User: Which surface does this nanobody cover on its target, a DUF3022 domain-containing protein?

Target: MDDYQYDCASAEFGELARVICDLFPEQTRFAERADEAGRLLSVHWLAMRFGATPRKTTLDVRFTSAALRRYLALKPMQRARSHAVLRAYVEATLGSLEERHAAGETVPRETTLELGDEFA

Starting nanobody: EVQLLESGGGEVQPGGSLRLSCAASGFTSGINVMSWYRQAPGKQREWVSVIYNSGSTNYAESVKGRFTISRDNAKNTLYLQMSSLRAEDTAVYYCAKYGLRYSGDSAVRRLYWGQGTLVTVKP

A model of the two together, with the target as the first chain:
Amino acid sequence: MDDYQYDCASAEFGELARVICDLFPEQTRFAERADEAGRLLSVHWLAMRFGATPRKTTLDVRFTSAALRRYLALKPMQRARSHAVLRAYVEATLGSLEERHAAGETVPRETTLELGDEFA
Amino acid sequence: EVQLLESGGGEVQPGGSLRLSCAASGFTSGINVMSWYRQAPGKQREWVSVIYNSGSTNYAESVKGRFTISRDNAKNTLYLQMSSLRAEDTAVYYCAKYGLRYSGDSAVRRLYWGQGTLVTVKP
């Protein structure tokens, strides 16, 4: 069963998590978080793709304030392009970590993906 | 590991033209979003132009019709063709590329910056 955990205060961050959830294994946790730099979608999973030993791994998807504001102002039916950008950038980021592993280098446990004007 | 090296800056008269170049190296494959920014003395750095992964472009209103961004993927080089230059275009011009940089047990994918090249448009 493909079960994911969502700890998202806003419906919009829950939707963003669902756009990318199938790029991650079952029981991946998605959380809306905030810190001094702003708001982000935090993804926590056990990564099997980066070696023989499962590793607790985090991807933080951080939106610039301007991009997030523009995205939140879009009606739901207008958000398809932003969702495609998010998904493509998450896929490319995971791919870069796989390339690093294939090159014999240590894959980081924490990665931040910053999204700006390209997102919204 | 990642590097962005701008060149092509210099002095020019109003109405003149310059072509800026930015050589990128050390970036991983994948998303290729590159941009130009500029910073005039005493002012905040401002966005000038972007070329997205798709090849689509966009420009700040102040440079539309005068500046053209382009990219040569085979050479990993970004260009900014500037024409009809004005005194207010005087600034240090920075190249930026979207990339992934590793540091210890972490990594950040974001825009990374070059050191800049000075463009002076004589009054």

Model: It covers a helix, the following loop and a strand, which pairs backbone to backbone with the nanobody's CDR3 loop. All structures and binding outcomes here are predictions, with no measurements behind them. Residues are numbered sequentially along each chain, not by an antibody scheme.

User: What does mutating the binder's Arg109 to Val do?

Model: It is expected to enhance affinity greatly, and is carried forward. In CDR3, arginine hydrogen-bonds to the target's Thr93 and Ser96. Valine gives up those bonds but keeps the packing against target Leu113 and the backbone pairing with Thr112 and Glu114. A compact, strand-favoring side chain may fit better here. The binder also shifts: its framework residues Tyr37 and Trp47 reach target Glu118 and Arg81, while its Ser29 loses a hydrogen bond to target Glu99.

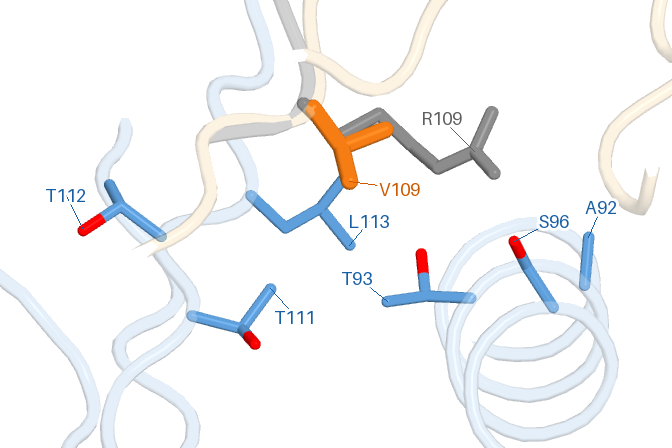
Binder Arg109 to Val, with the old side chain gray, the new one orange and target residues, including Thr93, Ser96 and Leu113, blue. In every panel, a dashed line is a polar contact in that particular model; the text goes by what most predictions agree on, which may be fewer bonds.

User: And Asp105 to Trp, also in CDR3?

Model: A large drop in affinity is predicted, so aspartate stays. It forms salt bridges with the target's Arg55 and Arg109, and backbone hydrogen bonds with target Arg109 and Glu110. With tryptophan, the binder cannot be placed reliably. A bulky, uncharged ring probably suits this positively charged spot poorly.

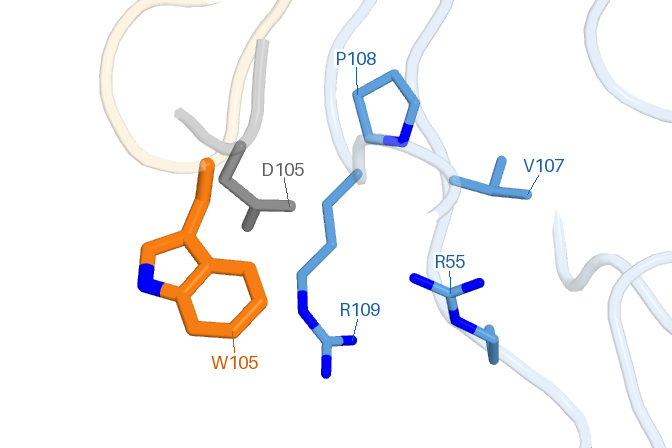
Binder Asp105 to Trp, with target Arg55, Pro108 and Arg109.

User: What about Ser106 to Asn with Val108 to Lys?

Model: The pair is expected to reduce affinity and is dropped. In CDR3, position 106 only grazes the target either way, while lysine loses valine's contact with target Glu114 and finds no stable partner. The binder shifts, and its Asp105 loses a backbone bond to target Arg109. Neither mutation can be blamed alone.

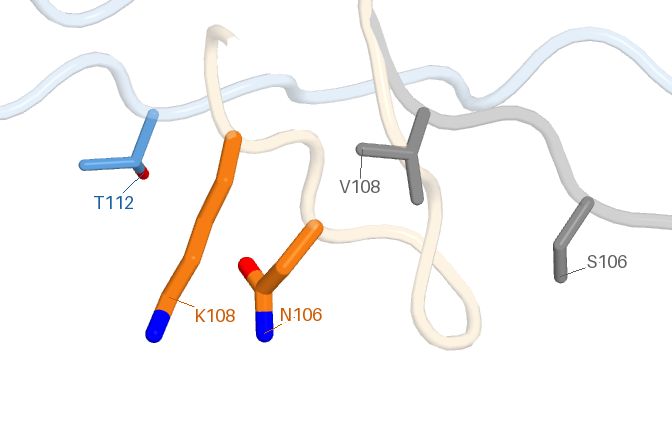
Binder Ser106 to Asn and Val108 to Lys near target Thr112, with the old binder overlaid on the new pose.

User: How about Asn53 to Phe, in CDR2, with Ser106 to Arg?

Model: Predicted affinity falls, so neither is kept. Arginine adds a salt bridge to target Glu110, and phenylalanine, like asparagine, only brushes the target helix near Ala92. These contacts don't explain the loss.

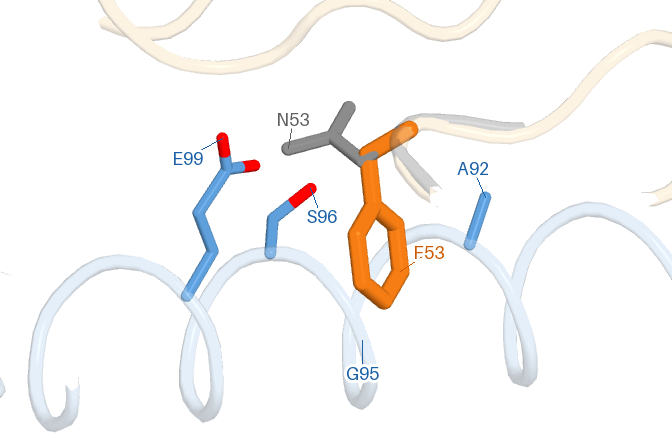
Binder Asn53 to Phe near target Ala92 and Glu99, with the old binder overlaid on the new pose.

User: What happens with Tyr98 to Leu?

Model: This design is expected to enhance affinity substantially and becomes the best design so far. Tyrosine, early in CDR3, lies against target Tyr89, Leu113 and Glu118, and hydrogen-bonds to Glu118 and the Glu114 backbone. Leucine keeps only the Tyr89 contact. The contacts alone don't account for the gain, though leucine may sit more easily between helix and strand.

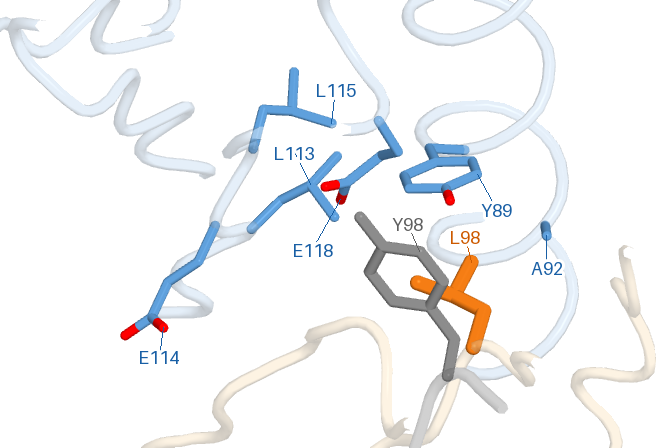
Binder Tyr98 to Leu, with target Tyr89, Leu113 and Glu118.

User: And Ser106 to Arg by itself?

Model: Expected affinity is essentially unchanged, and serine stays. Arginine forms a salt bridge with target Glu110, which serine rests against, but binder Asp105 loses its bridge to target Arg55. This hints that Phe53 hurt the earlier pair, although the background now differs.

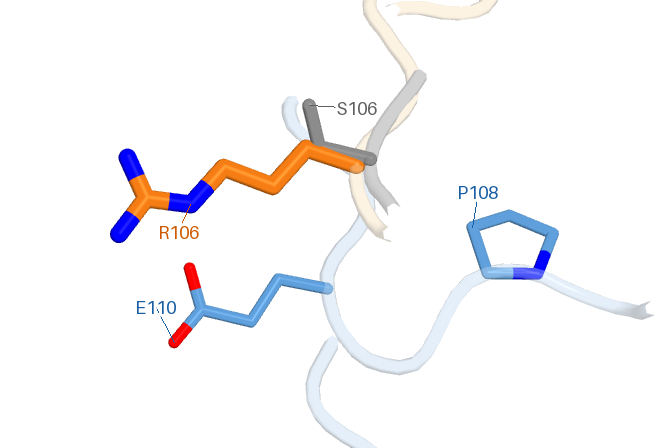
Binder Ser106 to Arg, with target Pro108 and Glu110.

User: What about Val108 to Ile?

Model: No real change in affinity is predicted, so valine remains. It leans on target Glu114, whereas isoleucine only skims Thr112 and Glu114. The extra carbon seems to find nothing to fill.

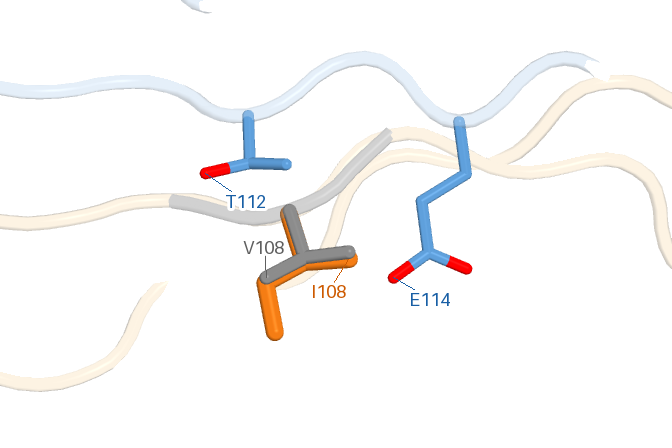
Binder Val108 to Ile, with target Thr112 and Glu114.

User: In CDR1, how do Gly30 to Ala and Ile31 to Val fare?

Model: Together they are expected to reduce affinity, and are set aside. Alanine contacts target Glu99 more closely than glycine does, but valine reaches only target Ala92, where isoleucine spans Ala92 and Ser96. The shorter reach may be the cost, though the two effects aren't separated.

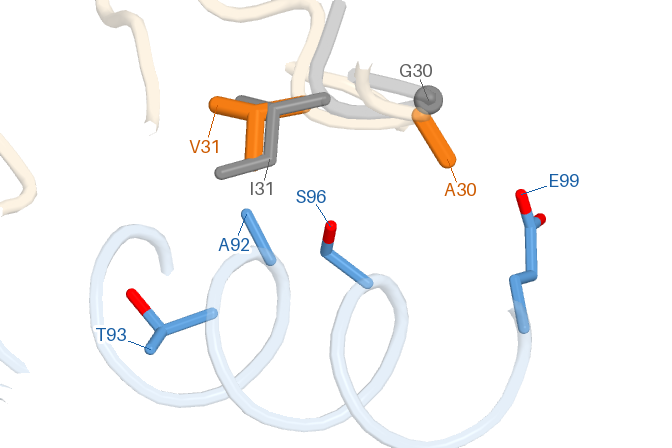
Binder Gly30 to Ala and Ile31 to Val, with target Ala92, Ser96 and Glu99.

User: Back in CDR3, what does Arg110 to Gln do?

Model: Predicted affinity holds steady, and arginine is retained. Glutamine still lies against target Glu114 but cannot form the salt bridge, suggesting that this charge pair adds little.

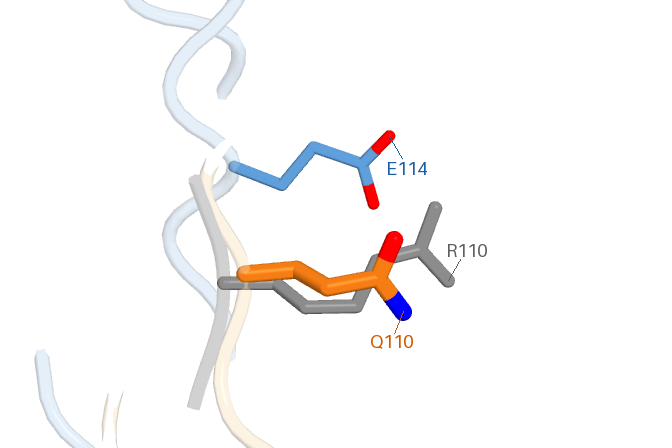
Binder Arg110 to Gln, with target Glu114.

User: And Val109 to Phe?

Model: That is expected to reduce affinity sharply, so valine stays. The ring keeps valine's contacts and adds target Ser96 and Thr111, but binder Ile31 loses touch with target Ala92, and binder Asp105 loses its bridge to target Arg55. Bulk here may disturb the fit elsewhere.

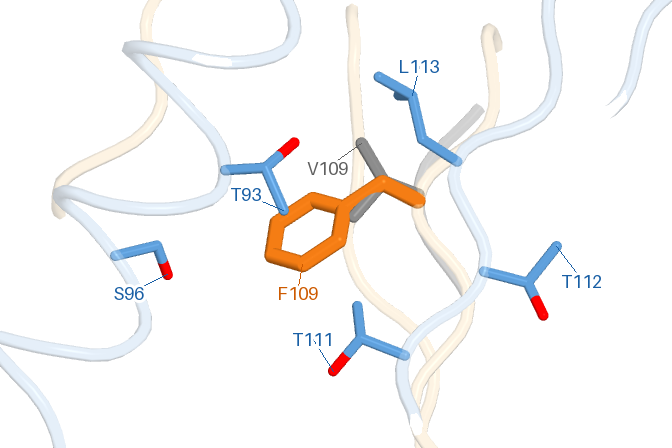
Binder Val109 to Phe, with target Thr93, Ser96, Thr111 and Leu113.

User: What about Tyr102 to Glu, in CDR3?

Model: Affinity is predicted to be about the same, and the mutation isn't adopted. Tyrosine rests on target Arg100 and Pro108. Glutamate keeps the proline contact and forms a salt bridge with Arg100, apparently an even trade.

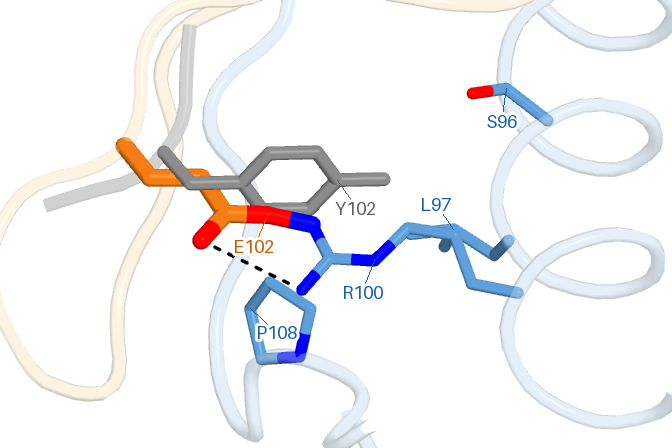
Binder Tyr102 to Glu, with target Arg100 and Pro108.

User: And Tyr102 to Phe?

Model: This also leaves expected affinity level, so tyrosine stays. Both rings contact target Arg100 and Pro108, and the hydroxyl appears dispensable.

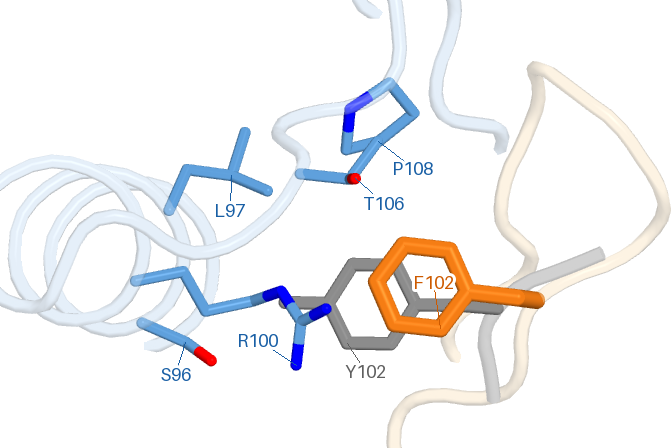
Binder Tyr102 to Phe, with target Leu97, Arg100 and Pro108.

User: How does Val109 to Leu compare?

Model: Much weaker binding is predicted, and valine is kept. Both residues contact target Thr93 and Leu113 and make the same backbone bonds, so the contacts offer no explanation. Arginine, phenylalanine and leucine are all larger than valine and lack its branch next to the backbone, which suggests a strict need for its size or shape.

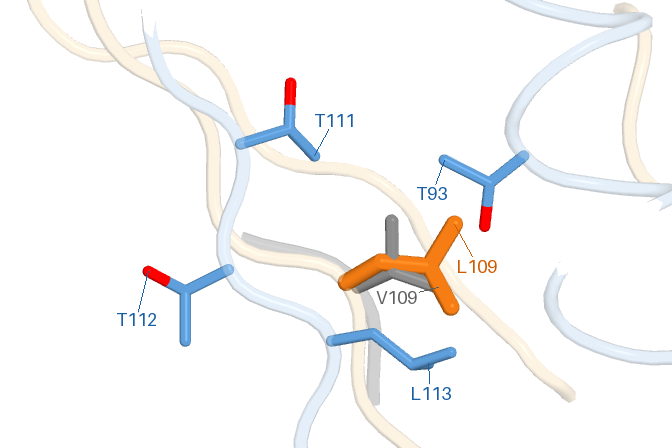
Binder Val109 to Leu, with target Thr93 and Leu113.

User: What about Leu100 to Asp with Val108 to His, both in CDR3?

Model: The pair is expected to leave affinity much as it is, and isn't carried forward. Aspartate hydrogen-bonds to target Ser96, which leucine hardly reaches, and histidine adds target Thr112 to the Glu114 contact. Elsewhere, binder Gly30 gains a backbone bond to target Glu99, while binder Arg110 loses its salt bridge. The effects may be small or may cancel.

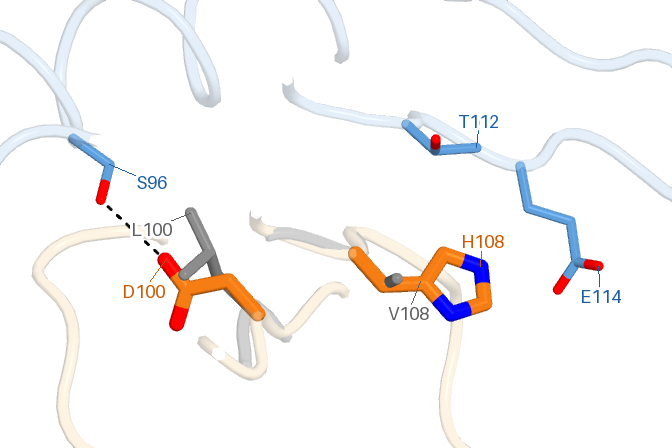
Binder Leu100 to Asp and Val108 to His, with target Ser96, Thr112 and Glu114.

User: And Gly30 to Ser with Tyr102 to Val?

Model: These are expected to enhance affinity, making this the best design so far. Serine hydrogen-bonds to target Glu99, which glycine only grazes. Valine keeps the contact with target Arg100 but not Pro108, and binder Asp105 and Ser106 lose contacts with target Arg55 and Glu110, respectively. The new hydrogen bond may help, but neither mutation is tested alone.

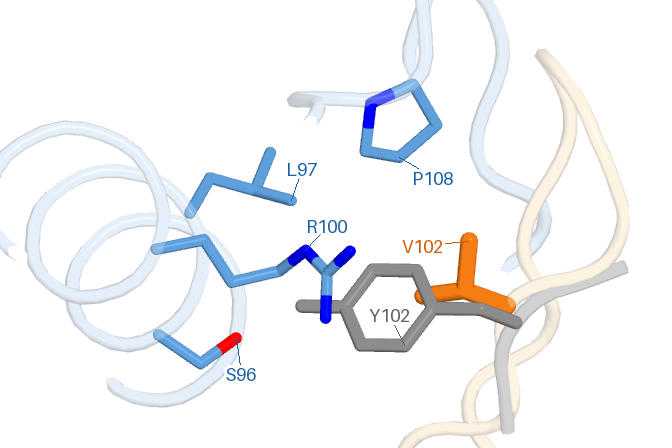
Binder Tyr102 to Val, with target Arg100 and Pro108.

User: What does Leu98 to Ile do?

Model: Lower affinity is predicted, so leucine stays. Both sit against target Tyr89, leaving the difference unexplained by contacts. Where the side chain branches may matter.

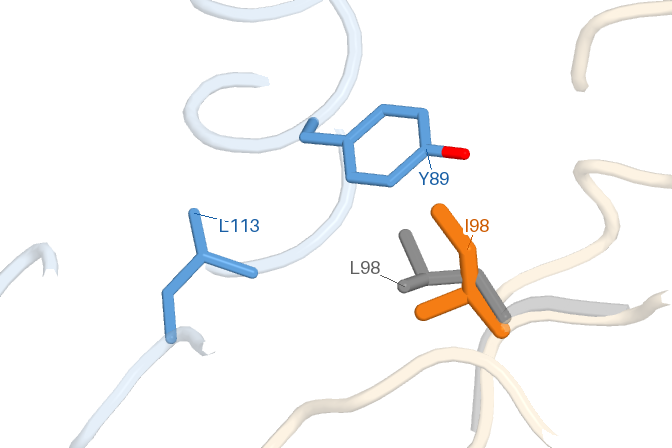
Binder Leu98 to Ile, with target Tyr89 and Leu113.

User: Which design is best overall?

Model: The one combining Gly30 to Ser, Tyr98 to Leu, Tyr102 to Val and Arg109 to Val. Its interface is confidently modelled, and it is expected to bind far more strongly than the start.

Its sequence: EVQLLESGGGEVQPGGSLRLSCAASGFTSSINVMSWYRQAPGKQREWVSVIYNSGSTNYAESVKGRFTISRDNAKNTLYLQMSSLRAEDTAVYYCAKLGLRVSGDSAVVRLYWGQGTLVTVKP

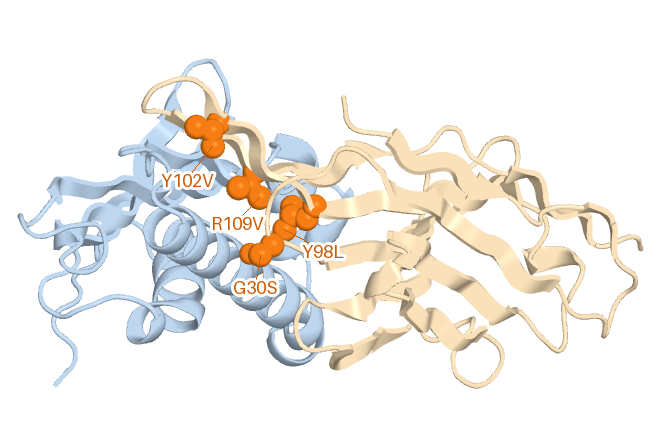
The whole final complex, with the target pale blue, the binder pale orange and side chains that differ from the start as orange spheres.

User: So what does this target want from a binder?

Model: The predictions favor a CDR3 that pairs with the target backbone through binder positions 105, 107 and 109. The clearest side-chain preferences are compact valine at 109 against target Thr93 and Leu113, leucine at 98 against target Tyr89, and negatively charged aspartate at 105 beside target Arg109. Along the helix they favor binder Ser30, Ile31 and Val102, though that evidence comes from paired mutations. Binder positions 102, 106, 108 and 110 tolerate some variety.

They disfavor larger residues at binder position 109, tryptophan at 105, and tyrosine or isoleucine at 98. Fit at 98 and 109 appears to matter more than extra contacts or salt bridges.